Interviewer: Our target is a SnoaL-like domain-containing protein, with this sequence: MSAIDVALRFVDRINARDVDGMVALMSERHRFVDSGGEEHVGRERMRQGWEQYFRMVPDYRVEVDESFAAGSIVVLLGTARGTYSRDGTLRPEDAWSTPAAWRAAISGGCVEEWRVYADNEPIRQRMADGPP

The starting design is an antibody Fv: VH: EVQLQQSGAELVRPGALVKLSCKASGFTITNKTIHWVKQRPEQGLEWIGRIDVGTGSTIYDPKFQGKASITADTSSNTAYLQLSSLTSEDTAVYYCARLVELLGFLLLPYWGQGTSVTVSS VL: DIQMTQSPASLSVSVGETVTITCRASENIGYFLAWYQQKQGKSPQLLVYAASILGDGVPSRFSGSGSGTQYSLKINSLQSEDFGNYYCQHPPYYTPWTFGGGTKLEIK

This is the structural model for those sequences.
């Protein structure tokens, strides 16, 4: 199983909103690094985070346009999109899309690190308690 | 290892001005956001405002407009809260805290120890 | 501005009991709700964010839930170190942050 295959399998689990499948691909001390650079460690913590995120953005999707690898490091380029759901319904006006990149560190067939590079402003505007 | 060290207790007179400090260690404040929170004796928490150190942008609660001024100095890795025209209503403990964002959610997991300000004549 | 109404204002309970504290927002805040614990003479400590995610090192006897305008913090099998004050809090991106009025949890 190549490093790219593992990273793309993790994307497949994200796009299925399959939190159990995502956690099965995480190392025990899995690191999530958000677009602000803050590290969050532990697969059980990330289970809680992804479960809550998919309630808030039930159609979240990672669209990969290009993938690259150097040894155990994979970089994915593409687009993240979703719709913010305040009440369980999806409204077109709450949809967002942003260009994104992901850096995955692969170890022992698991995702040891999942790092996001994205501009979150389009997302924040949909999640804001009062648009400008 | 992330720590926020706040300056010592202040005993000041009405009408005076005080500048409280919040020194960061274990991280640099350059691209971080620092919040300030007030707590009067036996009272709840009141949000004062925040500074995005990277841009210098500030947001204040309307109650603190004209009372509070939040600044930062990246060379000393320190954020500041200045309080002007002090009255007995300003007697409180003042906390600084560092913003963290995860999956779009905003949280304050790191707090300073608080600085007690007593305004008395 | 969004108002946060906490209840009860105080609660007297024994070790081992289960406690629920509630927080009502004046409008739909999604899942943008946090809970903080403050023990006497100490800084606030993050317990829960995003309505239900536990902060680092927070014991599993704590849980958060809710959506829309109604949120709860539950403490199962209360321990002696859990007594103190609890605050809910809404952290918007572009407007002032709001704390609830607090709940004082005391030993019976």
């Amino acid at each position: 199983m190549s490093a790219i295959d593992v990273a793309l399998r993790f994307v497949d689990r994200i796009n299925a909103r399959d939190v159990d499948g995502m956690v099965a691909l995480m190392s025990e001390r899995h690191r999530f690094v958000d677009s602000g650079g803050e590290e969050h460690v532990g697969r059980e913590r990330m289970r809680q985070g992804w479960e809550q995120y998919f309630r808030m953005v039930p159609d979240y999707r990672v669209e990969v346009d290009e993938s690259f690898a150097a040894g155990s490091i994979v970089v994915l380029l593409g687009t993240a999109r979703g719709t913010y759901s305040r009440d369980g319904t999806l409204r077109p006006e709450d949809a967002w899309s942003t260009p994104a990149a992901w850096r995955a560190a692969i170890s022992g067939g698991c995702v040891e690190e999942w790092r996001v590079y994205a501009d979150n402003e389009p997302i924040r505007q949909r999640m804001a308690d009062g648009p400008p | 290892e992330v720590q926020l060290q706040q300056s010592g207790a202040e005993l000041v007179r009405p009408g005076a001005l005080v500048k409280l400090s919040c020194k960061a260690s274990g991280f640099t404040i350059t691209n971080k956001t620092i919040h300030w929170v007030k707590q009067r004796p036996e009272q709840g928490l009141e949000w004062i405002g925040r500074i995005d150190v990277g841009t210098g942008s500030t947001i204040y609660d309307p109650k603190f407009q004209g009372k509070a001024s939040i600044t930062a100095d990246t060379s000393s890795n320190t954020a500041y809260l200045q309080l002007s025209s002090l009255t007995s209503e300003d007697t409180a403990v003042y906390y600084c805290a560092r913003l963290v964002e995860l999956l779009g959610f905003l949280l304050l997991p790191y707090w300073g120890q608080g600085t007690s300000v007593t305004v008395s004549s | 501005d969004i108002q946060m109404t906490q209840s009860p204002a105080s609660l007297s309970v024994s070790v081992g009991e289960t406690v629920t504290i509630t927080c009502r927002a004046s409008e739909n805040i999604g899942y943008f709700l946090a809970w903080y614990q403050q023990k006497q003479g100490k800084s606030p400590q993050l317990l829960v964010y995003a309505a239900s995610i536990l902060g680092d090192g927070v014991p599993s006897r704590f849980s958060g839930s809710g959506s829309g305008t109604q949120y709860s913090l539950k403490i199962n099998s209360l321990q002696s170190e859990d007594f103190g004050n609890y605050y809910c809090q809404h952290p918007p991106y572009y407007t002032p942050w709001t704390f609830g009025g607090g709940t004082k949890l005391e030993i019976k």

How does it sit?

Designer: These structures and binding effects are computed estimates, awaiting experimental confirmation. Numbering is sequential along each chain; HC and LC mark the antibody's heavy and light chains, and unmarked residues are the target's.

In CDR-H3, HC Leu102, Leu103 and Phe105 lie against a largely hydrophobic surface including Phe32, Trp50, Tyr53 and Met56. HC Arg98 forms a salt bridge with Glu38, and HC Glu101 with Arg124. CDR-L1 and CDR-L2 follow the helix carrying Gln48 and Gln52, while CDR-L3 meets the stretch from Glu121 to Asp129.

Interviewer: What does the edit HC G104L do?

Designer: It is expected to enhance affinity. Glycine makes no lasting contact from this CDR-H3 position, whereas leucine reaches Tyr53, Met56, Asn120, Ile123 and Met127. Filling that mostly nonpolar space probably outweighs the loss of LC Thr95's hydrogen bond to Asp129. This mutant becomes the working design.

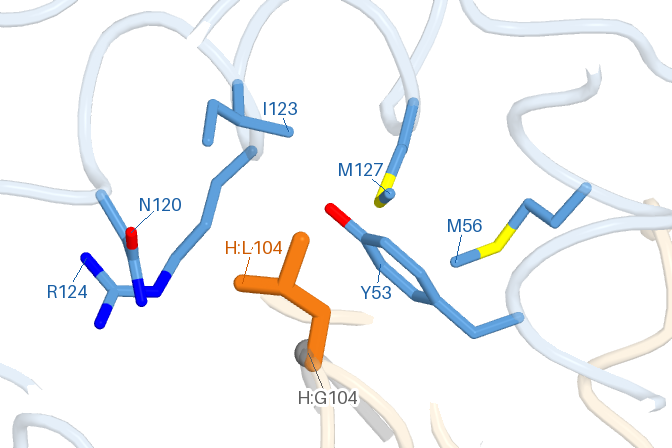
HC G104L near Tyr53, Met56, Ile123 and Met127, with the old side chain gray, the new one orange and target residues blue. Only one of the repeated predictions is pictured each time, with dashes for its possible hydrogen bonds; the text counts only contacts that most of the models share.

Interviewer: And LC Y31F, in CDR-L1?

Designer: Predicted affinity is essentially unchanged. Phenylalanine keeps tyrosine's contacts with Gln52 and Arg55 and adds Met56, suggesting that the hydroxyl contributes little. The working design keeps tyrosine.

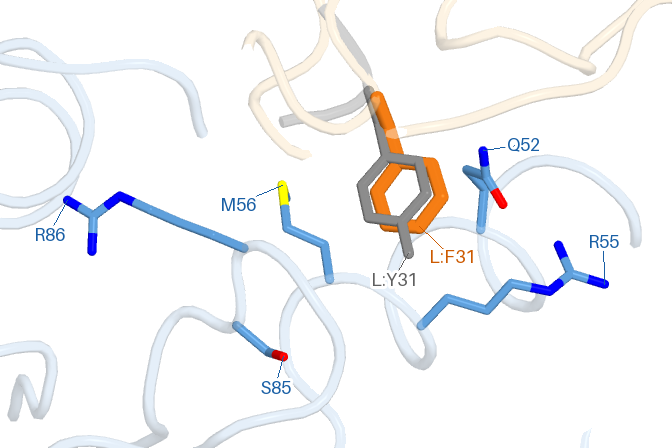
LC Y31F beside Gln52, Arg55 and Met56.

Interviewer: What happens with HC L103T?

Designer: Predicted affinity decreases sharply. Leucine nestles among Phe32, Gly49, Trp50 and Tyr53, with its backbone hydrogen-bonded to Asp34. The shorter, more polar threonine only grazes Asp34 and His40. HC Glu101 also loses its backbone bond to His40, and HC Leu102 leaves Phe32 and Met46, so Leu103 seems to anchor the loop. It stays.

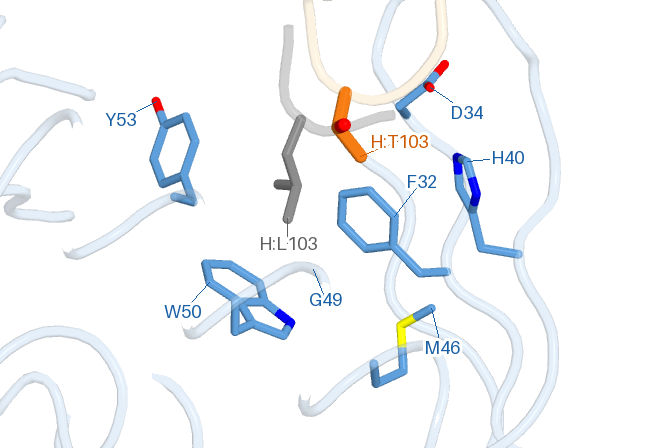
HC L103T among Phe32, Asp34, Trp50 and Tyr53.

Interviewer: How about LC Y93R, in CDR-L3?

Designer: That is expected to reduce affinity. Tyrosine rests against Arg124 and Met127. Arginine gives up Met127 and brings a positive charge next to Arg124, where repulsion is likely. LC Tyr94's hydrogen bond to Glu121 disappears too, and the edit is dropped.

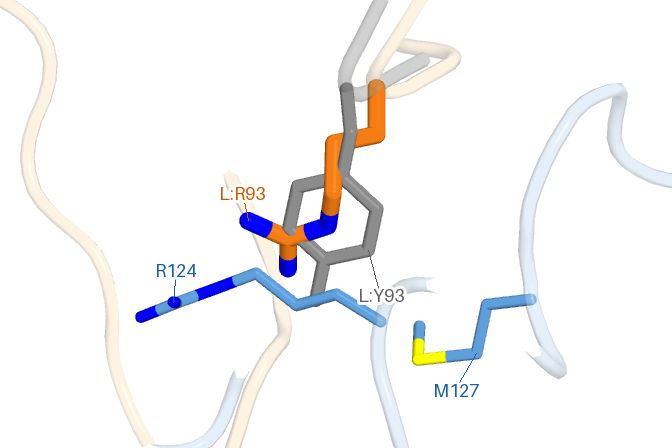
LC Y93R with Arg124 and Met127.

Interviewer: What about LC S52L?

Designer: Predicted affinity holds steady. This CDR-L2 serine only brushes Gln48 and Gln52 in the working design. Leucine leans on Gln52, but a polar partner may offer little reward for a greasy side chain. Serine remains.

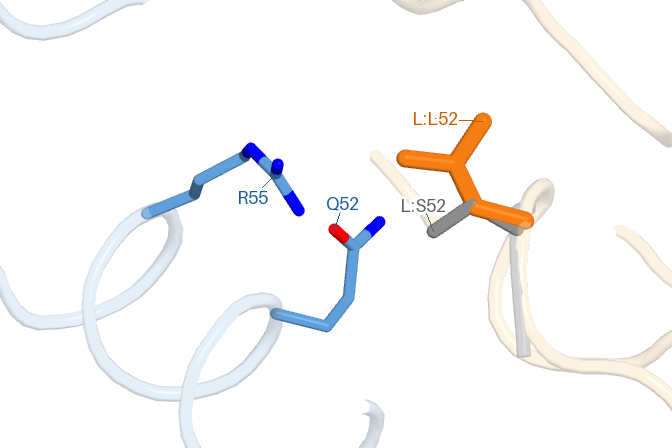
LC S52L near Gln52 and Arg55.

Interviewer: And LC A50L, in the same loop?

Designer: This mutant is expected to reduce affinity greatly. Leucine retains alanine's backbone hydrogen bond to Gln52 and adds packing against Gln52 and Met56. However, HC Phe105 loses Gln52, HC Leu102 loses Met46, and HC Glu101 loses its bond to His40. The added bulk plausibly displaces CDR-H3, so alanine is kept.

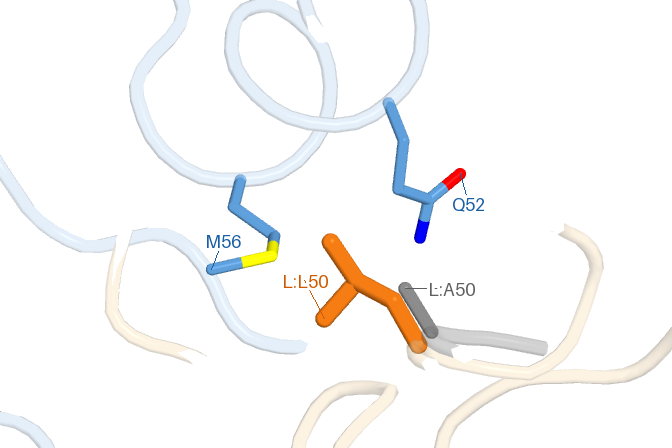
LC A50L beside Gln52 and Met56.

Interviewer: Where does HC E101D lead?

Designer: To a decrease in predicted affinity. Both residues bond to His40 through the backbone, but glutamate also forms a salt bridge with Arg124. Aspartate, one carbon shorter, loses that bridge and puts its charge near Asp34, which probably repels it. Glutamate stays.

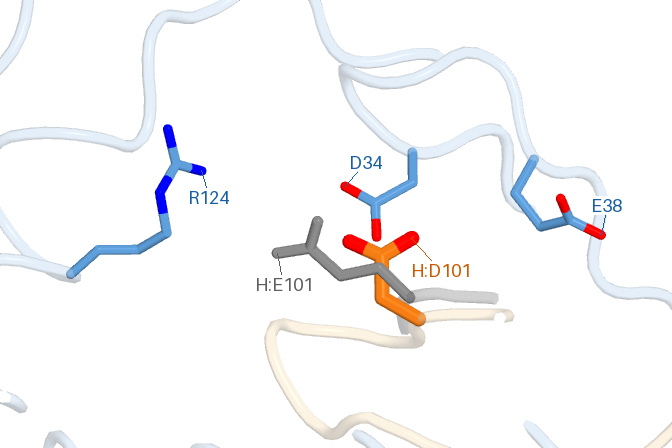
HC E101D with Asp34, Glu38 and Arg124.

Interviewer: What does HC L104Y do?

Designer: Predicted affinity decreases steeply. Tyrosine keeps leucine's partners except Met56, but the backbone bonds from HC Glu101 to His40 and HC Leu103 to Asp34 vanish, as does HC Leu102's contact with Met46. LC Asp56 gains packing against Arg45. I infer that the space suits leucine, while a rigid, hydroxyl-bearing ring unsettles the loop. The edit is discarded.

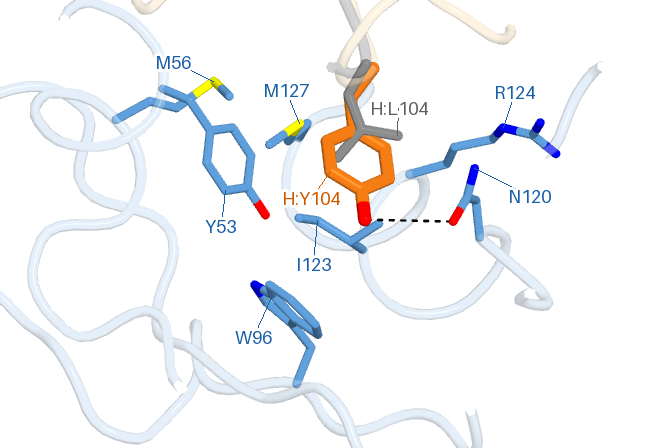
HC L104Y among Tyr53, Met56, Trp96, Ile123 and Met127.

Interviewer: And LC F32G, in CDR-L1?

Designer: Little change in affinity is predicted. Removing the ring removes its contacts with Met56 and Met127, while LC Ile2 and LC His90 pick up Asp129, the histidine through a hydrogen bond. Those gains may compensate, or the ring may matter little. Phenylalanine is retained.

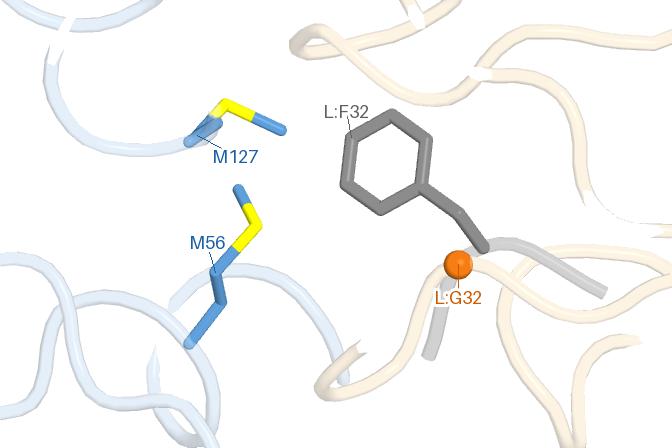
LC F32G near Met56 and Met127.

Interviewer: How does HC L102F fare?

Designer: Predicted affinity increases. Leucine touches Phe32, His40 and Met46; phenylalanine keeps these and extends to Arg45 and Gly49. Its broad, flat ring appears to fill the space between the target's strands and helix more completely. The working design now carries HC G104L/L102F.

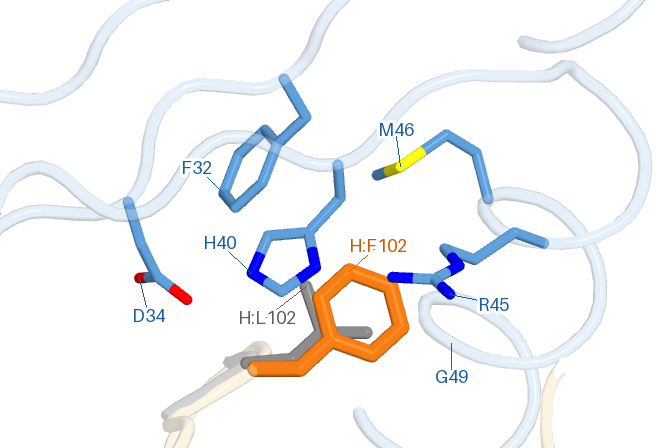
HC L102F among Phe32, His40, Arg45, Met46 and Gly49.

Interviewer: What about HC E101L on that background?

Designer: It is expected to reduce affinity substantially. Here glutamate's only steady contact is the backbone bond to His40, which leucine preserves while pressing against Asp34. HC Phe105 loses Tyr53, and LC Tyr31 loses Arg55. A nonpolar group beside a carboxylate may be costly, though the contacts don't fully explain so large a drop. Glutamate remains.

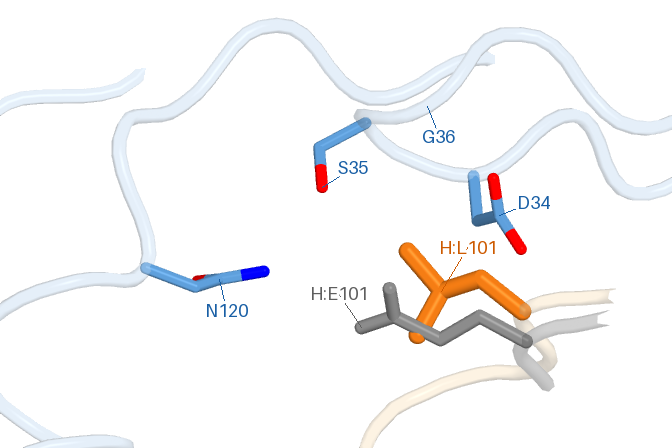
HC E101L near Asp34, Ser35, Gly36 and Asn120.

Interviewer: And LC Y31F, now with HC Phe102 present?

Designer: Again, predicted affinity barely moves. Either ring lies against Arg55 and Met56, so the hydroxyl looks dispensable in both backgrounds. The working design is unchanged.

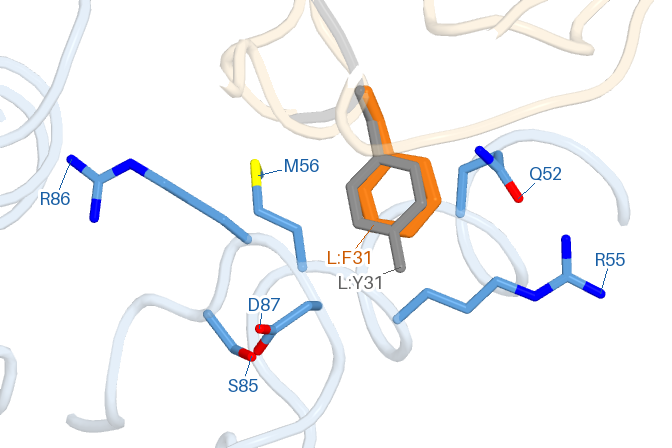
LC Y31F with Gln52, Arg55 and Met56.

Interviewer: What comes of HC F102W?

Designer: A large decrease in predicted affinity. Tryptophan holds His40, Arg45, Met46 and Gly49 but loses Phe32. HC Leu103's bond to Asp34 and HC Phe105's contact with Tyr53 also go, although HC Lys32 gains a salt bridge with Glu38. The site apparently has room for more than leucine but not for a double ring. Phenylalanine stays.

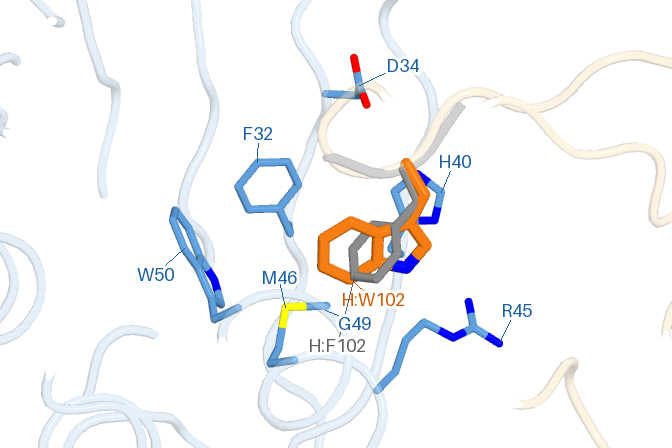
HC F102W among Phe32, His40, Arg45, Met46 and Trp50.

Interviewer: How about LC I53L, in CDR-L2?

Designer: It is expected to leave affinity about the same. Both isomers rest on Gln48 and Gln52. LC Leu54 loses its backbone hydrogen bond to Gln48, at no evident cost. The edit isn't carried forward.

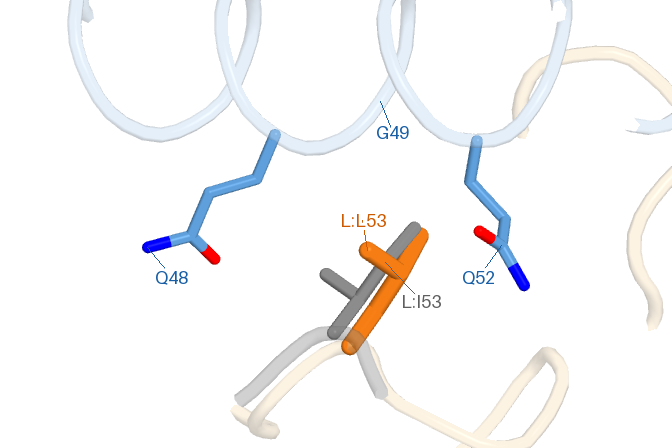
LC I53L beside Gln48, Gly49 and Gln52.

Interviewer: And LC P92D, in CDR-L3?

Designer: Predicted affinity stays level. Proline touches Asp129; aspartate also reaches Ala128 and hydrogen-bonds to Asp129's backbone. LC Ile2 and LC His90 gain contact with Asp129, and LC Phe32 with Tyr84. Placing like charges together may cancel those benefits, and proline is kept.

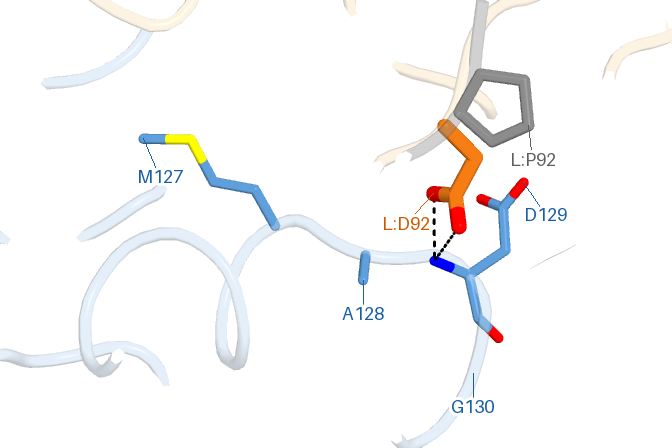
LC P92D near Met127, Ala128 and Asp129.

Interviewer: What does LC G30E do?

Designer: It is expected to reduce affinity. This CDR-L1 glycine hardly reaches Arg86, whereas glutamate forms a salt bridge with it and hydrogen-bonds to Tyr84 and Ala128's backbone. LC Tyr94 gains Gly130 and Pro131. But HC Leu104 loses Asn120, HC Phe105 loses Tyr53, and LC Asn28 loses Arg86. The new contacts may come at the expense of CDR-H3's fit, so glycine stays.

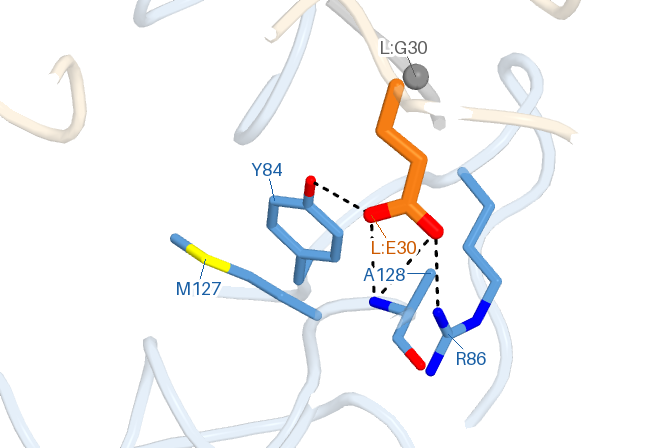
LC G30E with Tyr84, Arg86 and Ala128.

Interviewer: And HC R98K, in CDR-H3?

Designer: Predicted affinity is practically the same. Lysine preserves arginine's salt bridge with Glu38, and HC Lys32 joins in. Either positive side chain seems adequate, and arginine is retained.

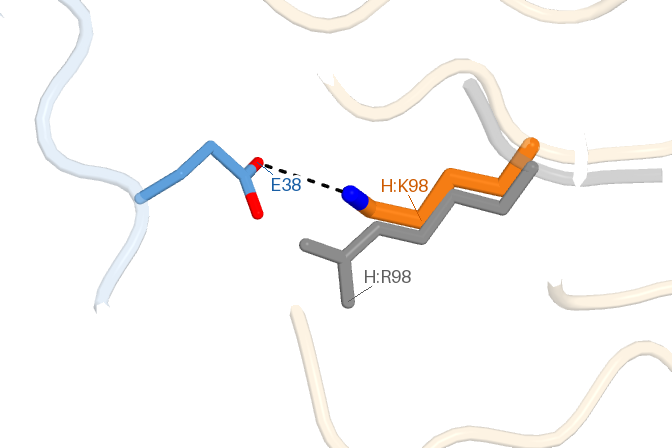
HC R98K beside Glu38.

Interviewer: Which design comes out best overall?

Designer: HC G104L/L102F, with a confidently modelled interface and a large increase in predicted affinity over the start. Its sequence is: VH: EVQLQQSGAELVRPGALVKLSCKASGFTITNKTIHWVKQRPEQGLEWIGRIDVGTGSTIYDPKFQGKASITADTSSNTAYLQLSSLTSEDTAVYYCARLVEFLLFLLLPYWGQGTSVTVSS VL: DIQMTQSPASLSVSVGETVTITCRASENIGYFLAWYQQKQGKSPQLLVYAASILGDGVPSRFSGSGSGTQYSLKINSLQSEDFGNYYCQHPPYYTPWTFGGGTKLEIK

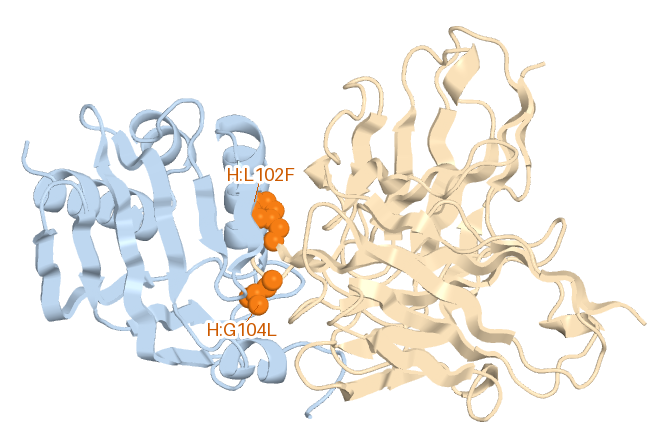
The whole final complex, with the target pale blue, the binder pale orange and side chains that differ from the start as orange spheres.

Interviewer: So what does this target want from a binder?

Designer: The predictions favor a closely fitted hydrophobic CDR-H3: phenylalanine at HC 102 against Phe32, His40 and Met46, leucine at HC 103 against Trp50 and Tyr53, and leucine at HC 104 against Met56, Ile123 and Met127, with HC Phe105 alongside. Around that core, they favor glutamate at HC 101, small residues at LC 30 and LC 50, and tyrosine over arginine at LC 93. Either arginine or lysine at HC 98 serves Glu38, and LC 31, 32, 52, 53 and 92 tolerate the edits tried without benefit.

They disfavor oversized rings at HC 102 and HC 104, a short polar residue at HC 103, and side chains that bring positive charge to Arg124 or crowd Asp34. Above all, they argue against adding contacts that disturb CDR-H3's packing or its backbone bonds to Asp34 and His40.